The target was shikimate kinase 2 from Enterobacter sp.

Target sequence: MTQPIFLVGPRGCGKTTVGLELARACQSQFVDTDHWLQTKAGRTIAEIVEKEGWETFRALETETLKAVSAPSTVIATGGGIILAEHNRGFMREHGIVIYLCAPVATLVERLEAFPEEGQRPTLTGKPISDEVSEVLAERDALYREAAHHVVDASQTPEQVVSHIVTALRLACAS

Starting nanobody, numbered sequentially rather than by an antibody scheme: QVQLVESGGGLVQPGRSLRLSCAASGYPVSIFLNAWYRQAPGKQRELVASIFNAANIDYADSVKGRFTISRDNGKNTVYLQMNSLKPEDTAVYYCNVAIGLYWGQGTQVTVSS

Here is the predicted structure of the unmutated complex.
């Protein structure tokens, strides 16, 4: 009986890449909550927000979180999932929460190398580094509050996975 | 690099069955959520069925009890068994995987006398 593993952190921290590698290494299933939600809805998050608003999206995000929380599953969460206290409480109660932490410079470098569709729905003239800094300043404390473990995500995905496997054995030792 | 190829559609009489296939390449179907959608002319694309594992299989209310989603991990293929077909099941059927909203060309299903 293996608890679900939740990966939290801002966009560009490697939740999907690390999550896939971790799931493969542990012979587990993988979910990205944003991809799951979009697949279930048949619409992009941008479309949902545009037509039905942020409240609707946040409610779907919470529903998704509950639906995917199962044994032998690695769950990469959306960057804003920790904004709601009930999501933070749910994740800590039902599994092991890992914050993939990286410096602003690392996040910016990764986002610039792999521009994501729909990631930039807001201000066009603002440097990405300012937006990343502002998001992290707002959310870092919430990621840390939610997390059982904080892992340096500036390393290679293989190194990050190795550190998580070590931490999980300590957390899963019963 | 991800490719999805739907097949198995056709013209059938009401009450008959079809099995749709979705052959995937570029990723293993076994570790992701897989889904079938359909789109009738002039209508929005709708979720028909999804499968993550044995404990997480969902169906649209309109197809419950008639359609079955399954997968063969060895062939990296997802199936939709459609029984007791009705004219209102007429649509283009698409498969998808929760790595993003990737759509194949779809396969046409027509249920008509």
């Amino acid at each position: 009986m293996t608890q679900p593993i939740f990966l939290v952190g801002p966009r560009g921290c490697g939740k999907t890449t690390v999550g896939l590698e971790l799931a493969r290494a542990c012979q587990s299933q993988f979910v990205d909550t944003d991809h799951w939600l979009q697949t279930k809805a048949g619409r992009t998050i941008a479309e949902i927000v545009e037509k039905e608003g942020w409240e609707t999206f946040r409610a779907l995000e919470t529903e998704t979180l509950k639906a995917v929380s199962a044994p032998s599953t690695v769950i990469a969460t959306g960057g804003g999932i920790i904004l709601a206290e009930h999501n933070r409480g749910f994740m800590r109660e039902h599994g092991i929460v890992i914050y993939l932490c990286a410096p602003v410079a690392t996040l910016v470098e990764r986002l610039e190398a792999f521009p994501e569709e729909g990631q930039r729905p807001t201000l066009t003239g603002k440097p990405i580094s300012d937006e990343v800094s502002e998001v992290l300043a707002e959310r870092d404390a919430l990621y840390r509050e939610a997390a059982h473990h904080v892992v340096d995500a500036s390393q290679t995905p293989e190194q990050v996975v190795s550190h998580i496997v070590t931490a999980l054995r300590l957390a899963c030792a019963s | 690099q991800v490719q999805l190829v739907e097949s198995g559609g056709g013209l059938v009489q009401p009450g008959r069955s079809l099995r749709l296939s979705c052959a995937a390449s570029g990723y293993p179907v076994s570790i992701f959520l897989n889904a079938w959608y359909r789109q009738a002319p002039g209508k929005q694309r709708e979720l028909v069925a999804s499968i993550f594992n044995a404990a997480n299989i969902d169906y649209a209310d309109s197809v419950k009890g008639r359609f079955t989603i399954s997968r063969d991990n060895g062939k990296n293929t997802v199936y939709l068994q459609m029984n007791s077909l009705k004219p209102e099941d007429t649509a283009v059927y698409y498969c998808n995987v929760a790595i993003g909203l990737y759509w194949g060309q779809g396969t046409q299903v027509t249920v008509s006398s």

All structures and binding effects described here were inferred by computation, and none was observed experimentally.

## Round 1: I99->V

I99, in the binder's CDR3, formed a backbone hydrogen bond to H35 on a target helix. Against the starting design, which served as the baseline, I99->V was predicted to leave a much poorer binder. The variant could not be placed reliably on the target. Valine retains the same backbone groups and is only one carbon smaller, so the original contact did not explain a loss of this size.

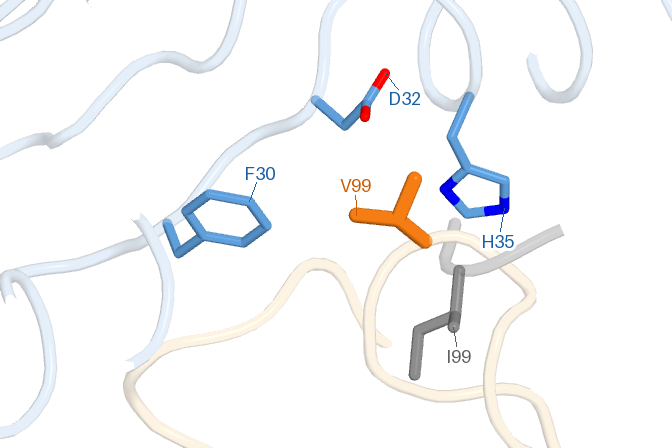
I99->V, with the old side chain in gray, the new one in orange and target residues F30, D32 and H35 in blue. Here and below, any dashes link polar atoms that lie close in one sampled model; a bond that most other predictions lack is treated as absent in the text.

## Round 2: F52->Y

F52, in CDR2, lay against Q29 and V31 of a target strand and W36 of a helix, while its backbone hydrogen-bonded to Q29. After F52->Y, the predicted affinity was far lower, and no dependable binding arrangement emerged. Tyrosine differs only by a hydroxyl, which suggested that this largely nonpolar patch had no room or no polar partner for the addition.

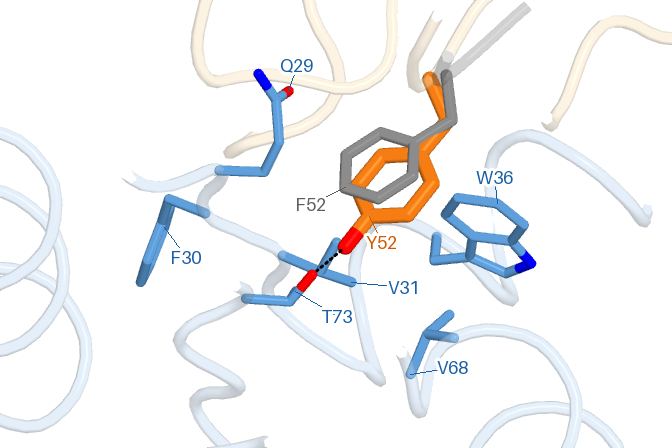
F52->Y with target residues Q29, F30, V31, W36, V68 and T73.

## Round 3: I31->F

The backbone of I31, in CDR1, was hydrogen-bonded to that of the target's strand residue F30. When the I31->F variant was set against the baseline, its modelled binding was about the same. The backbone bond survived, and both the new ring and the binder's Y27 reached target R24, while I99 met target F30. However, the binder's N53 lost its hydrogen bond to target Q29, and packing against target Q38 and G42 lapsed. Gains and losses apparently cancelled, and the mutation was not kept.

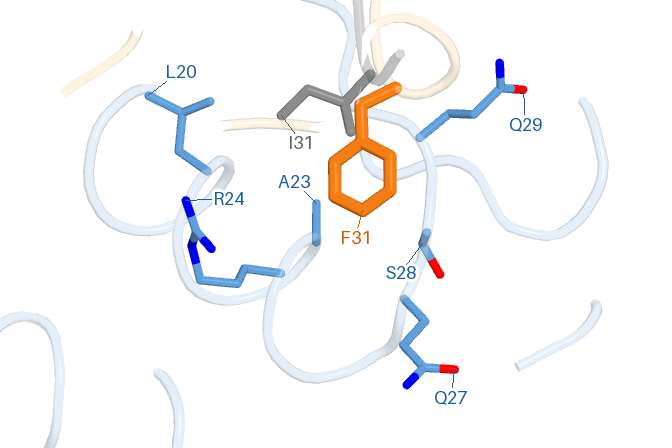
I31->F with target residues L20, A23, R24, Q27, S28 and Q29.

## Round 4: F52->A

This mutation reduced the ring that contacted target Q29, V31 and W36 to a methyl group. With F52->A, the binder was expected to bind far less tightly. Its position on the target became uncertain. Alanine can still form backbone hydrogen bonds, so the likely cause was the loss of the broad nonpolar surface that had covered V31 and W36.

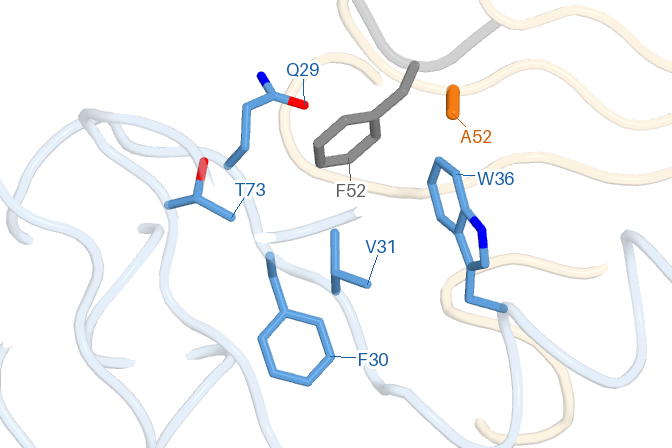
F52->A with target residues Q29, F30, V31, W36 and T73.

## Round 5: F52->M

Methionine offered a flexible, nonpolar alternative to the ring lying on target Q29, V31 and W36. F52->M made the computed binding much weaker, and the complex again had no trustworthy geometry. Hydrophobicity alone therefore seemed insufficient, perhaps because a thin, mobile chain cannot reproduce the flat face of phenylalanine.

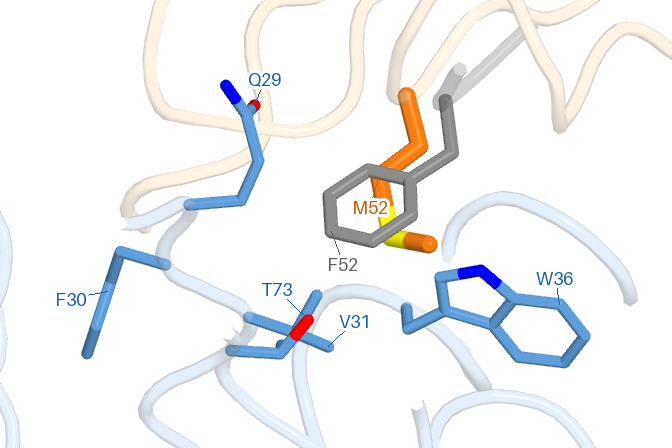
F52->M with target residues Q29, F30, V31, W36 and T73.

## Round 6: A98->H

A98, in CDR3, rested against H35 and T39 on the same target helix. Relative to the baseline, A98->H was predicted to yield a poorer binder. The nanobody shifted, and the histidine only grazed target T16 and H35. The binder's L47 gained contact with target T39 and its N56 a hydrogen bond to target K40, but L33 left K40, and framework Y37 lost both its packing and its hydrogen bond with T39. The larger, polar ring probably did not fit where the methyl group had sat.

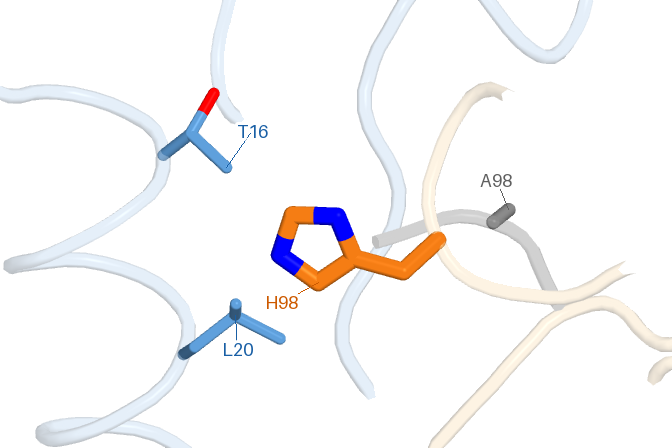
A98->H with target residues T16 and L20, the old binder superimposed on the new pose.

## Round 7: S50->R

S50, in CDR2, hydrogen-bonded to target K40, which also formed a salt bridge with the binder's D58. After S50->R, the computed affinity was much lower, and no convincing bound structure was obtained. Arginine replaced a small hydrogen-bond acceptor with a long, positively charged side chain, which plausibly both crowded and repelled the lysine.

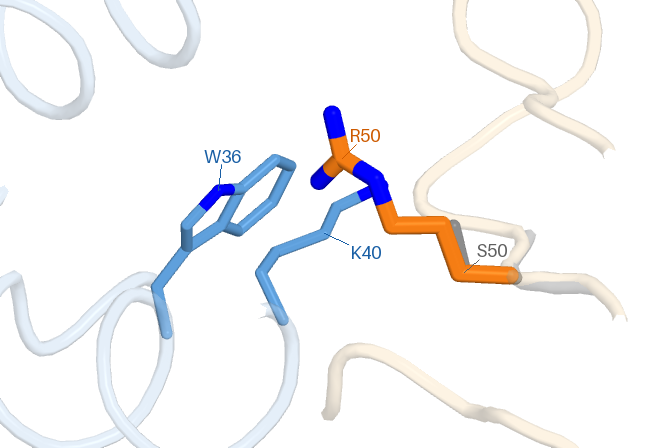
S50->R with target residues W36 and K40, the variant superimposed on the earlier design's pose.

## Round 8: F52->L

Leucine placed a branched aliphatic group where the phenyl ring had met target Q29, V31 and W36. Compared with the baseline, the F52->L variant showed greatly inferior predicted binding and no well-defined placement. Together with the tyrosine, alanine and methionine variants, this suggested that the site needed the particular size and shape of an unsubstituted aromatic ring.

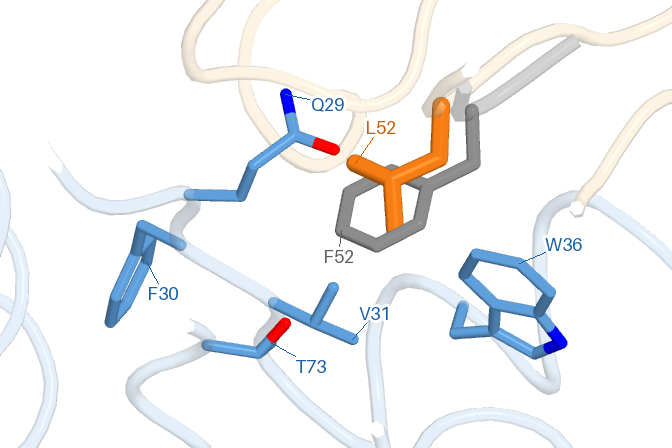
F52->L with target residues Q29, F30, V31, W36 and T73.

## Round 9: G100->Y

G100, in CDR3, made only marginal contact with target H35. With G100->Y, the binder was expected to bind about as tightly as before. The tyrosine merely brushed target L20. Elsewhere, the binder's Y27 met target R24 and I99 met target T16 and F30, whereas Y37 and L101 gave up packing against target T39, G42 and Q38. The position appeared to tolerate bulk without making use of it, and glycine was retained.

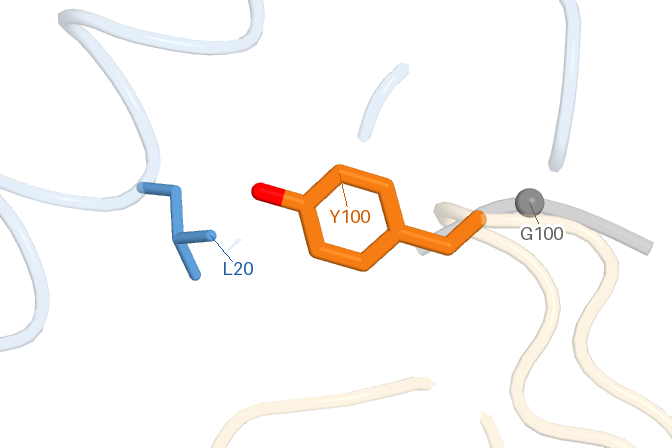
G100->Y with target residue L20, the old binder superimposed on the new pose.

## Round 10: F32->M

F32, in CDR1, sat against the target's helical L20 and strand residue F30. F32->M made the predicted binding stronger, and the variant became the baseline.

The methionine itself touched L20 and F30 only lightly, and the gains arose nearby. The binder's G26 formed a backbone hydrogen bond to target R24, Y27 packed against the same arginine, and L33 reached target H35. In exchange, L33 lost target K40, and Y37 lost its hydrogen bond to target T39 and its contact with G42. A slimmer, more flexible side chain may have allowed CDR1 to settle more favorably against the helix bearing R24.

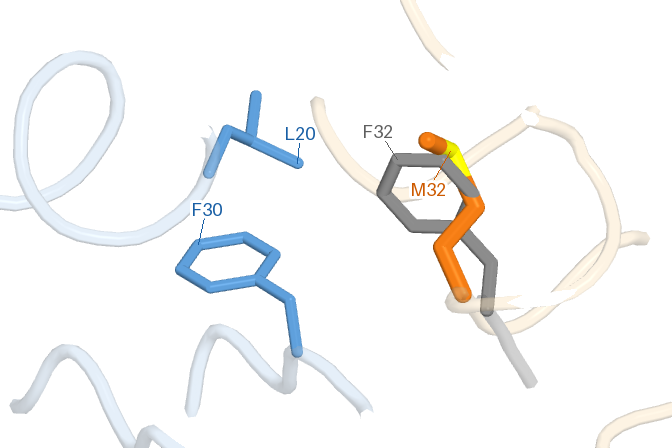
F32->M with target residues L20 and F30.

## Round 11: P28->V

P28, in CDR1, made only glancing contact with target R24. Against the new baseline carrying M32, P28->V was predicted to produce a much poorer binder. The valine had no persistent contact with the target, and the neighboring G26 and Y27 both lost their hold on R24. Proline restricts the backbone, so its value probably lay in shaping the loop that presented those residues.

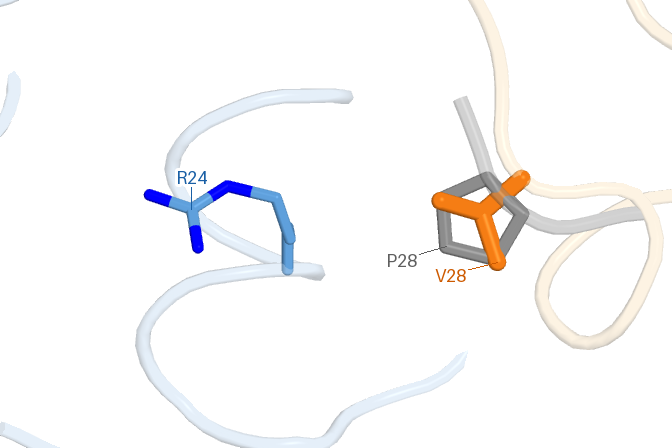
P28->V with target residue R24.

## Round 12: I31->F

In the baseline carrying M32, the binder's I31 packed against target A23 as well as pairing with the backbone of target F30. After I31->F in this setting, the predicted affinity was far lower. The backbone bond persisted and D58 gained packing with target K40, but the ring lay against target Q27 and S28 instead of A23. The mutation had been roughly neutral in round 3, which suggested that isoleucine became important once CDR1 had seated it on the small, nonpolar A23.

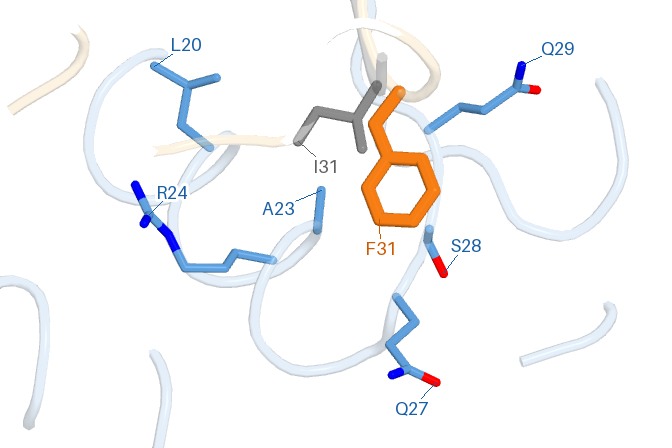
I31->F with target residues L20, A23, R24, Q27, S28 and Q29.

## Round 13: N56->Y

N56, in CDR2, contacted target W36 and hydrogen-bonded to target K40. When the N56->Y variant was compared with the baseline, its computed binding was far inferior. Tyrosine still lay against W36, and framework L47 gained contact with target G42, but the bond to K40 disappeared. The short amide evidently placed an acceptor near the lysine in a way that the longer aromatic side chain could not.

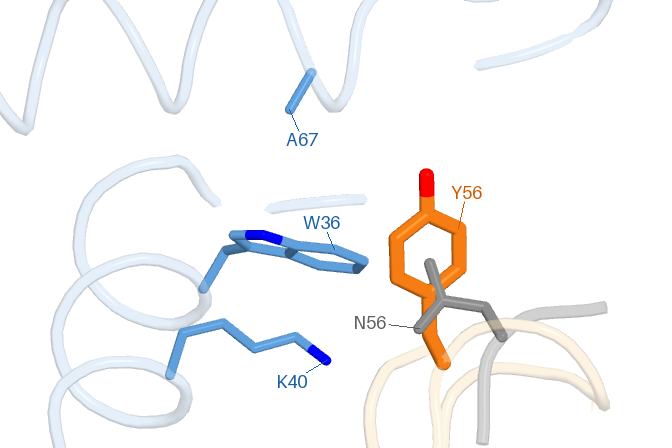
N56->Y with target residues W36, K40 and A67.

## Round 14: L33->V

L33, in CDR1, was nestled among H35, W36 and T39 on one target helix. With L33->V, the binder was expected to bind much less tightly, and the model could not settle on a credible complex. Valine is also hydrophobic, but it is shorter and branches closer to the backbone, so it probably failed to span this stretch of helix.

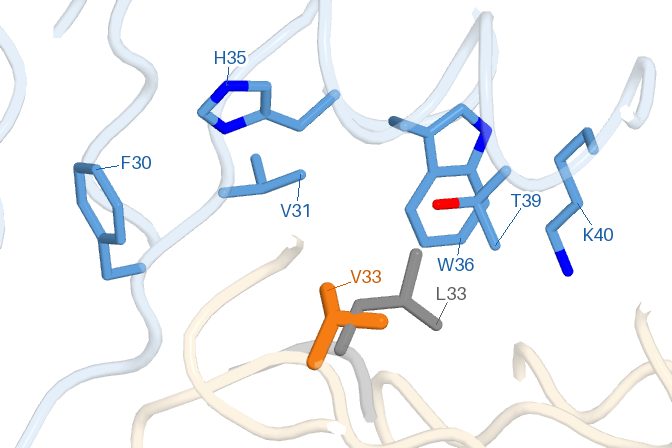
L33->V with target residues F30, V31, H35, W36, T39 and K40.

## Round 15: I31->R

This mutation put a long, charged side chain in place of the isoleucine that touched target A23 and paired with the backbone of target F30. I31->R made the modelled binding far weaker. The backbone pairing remained, but arginine lay along target Q27, S28 and Q29. The binder's Y27 took up A23 and hydrogen-bonded to the backbone of target S28, and I99 met target H35, while A98 lost its backbone bond to that histidine. As in round 12, a larger residue had left A23, suggesting that this baseline needed a compact nonpolar group there.

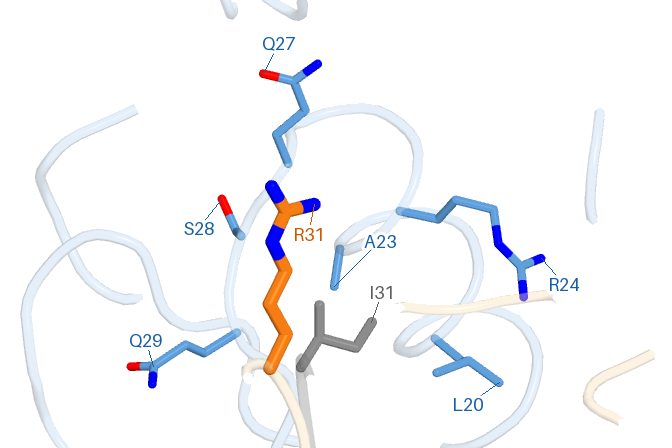
I31->R with target residues L20, A23, R24, Q27, S28 and Q29.

## Round 16: A98->P

In the baseline, A98 of CDR3 touched target F30 and formed a backbone hydrogen bond to target H35. Against that design, A98->P was predicted to give a much better binder, and it was kept.

Proline packed against both F30 and H35, although the backbone bond was gone, and the adjacent I99 gained contact with target L20. Unlike the histidine of round 6, proline added a compact, nonpolar ring. This probably filled the space beside the two target rings while stiffening CDR3 in a suitable shape.

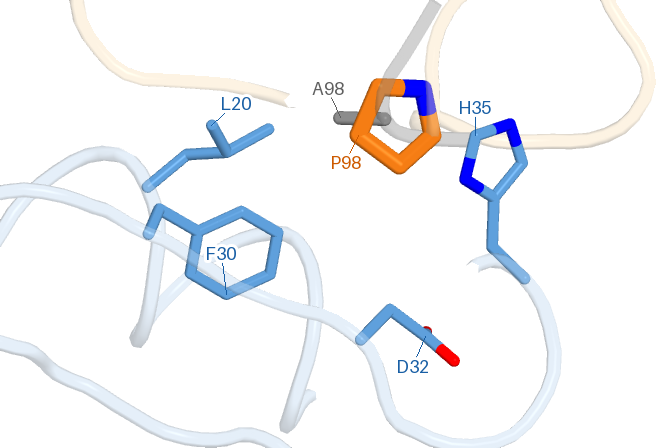
A98->P with target residues L20, F30, D32 and H35.

## The final design and the target's preferences

The best design carried F32->M + A98->P. It was predicted to bind far better than the starting nanobody, and its interface was modelled with confidence.

Final sequence: QVQLVESGGGLVQPGRSLRLSCAASGYPVSIMLNAWYRQAPGKQRELVASIFNAANIDYADSVKGRFTISRDNGKNTVYLQMNSLKPEDTAVYYCNVPIGLYWGQGTQVTVSS

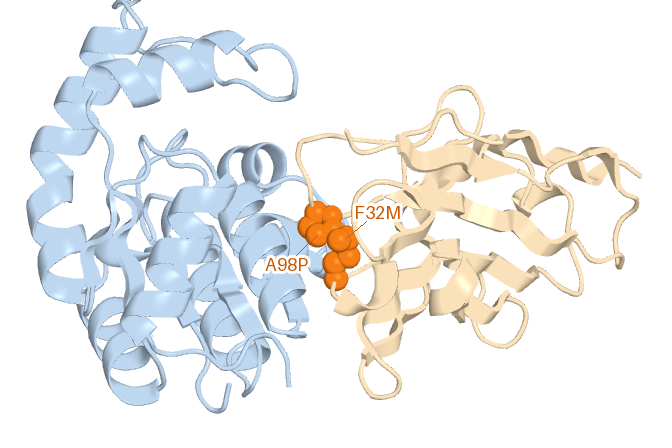
The final complex, with the target in pale blue, the binder in pale orange and the side chains that differ from the start as orange spheres.

The predictions favored closely fitted nonpolar side chains at the center of the interface. These were phenylalanine at binder position 52 over target Q29, V31 and W36, leucine at 33 against target H35, W36 and T39, and proline at 98 against target F30 and H35. Isoleucine was preferred to valine at 99, where it finally rested on target T16 and L20.

In CDR1, the models favored methionine over phenylalanine at 32, together with isoleucine at 31, which touched target A23 and paired with the backbone of target F30. Proline at 28 appeared to support G26 and Y27 against target R24, with Y27 also hydrogen-bonding to target E21. Around target K40, the preferred groups were short and polar or acidic: the binder's S50 and N56 as hydrogen-bond partners, and D58 as a counter-charge.

The predictions argued against arginine at 50, tyrosine at 56, histidine at 98 and, with M32 present, larger residues at 31. Bulk at 100 brought no clear benefit. Even conservative substitutions at 33, 52 and 99 were heavily penalized, so the predictions favored preserving side-chain shape as well as hydrophobicity at these positions.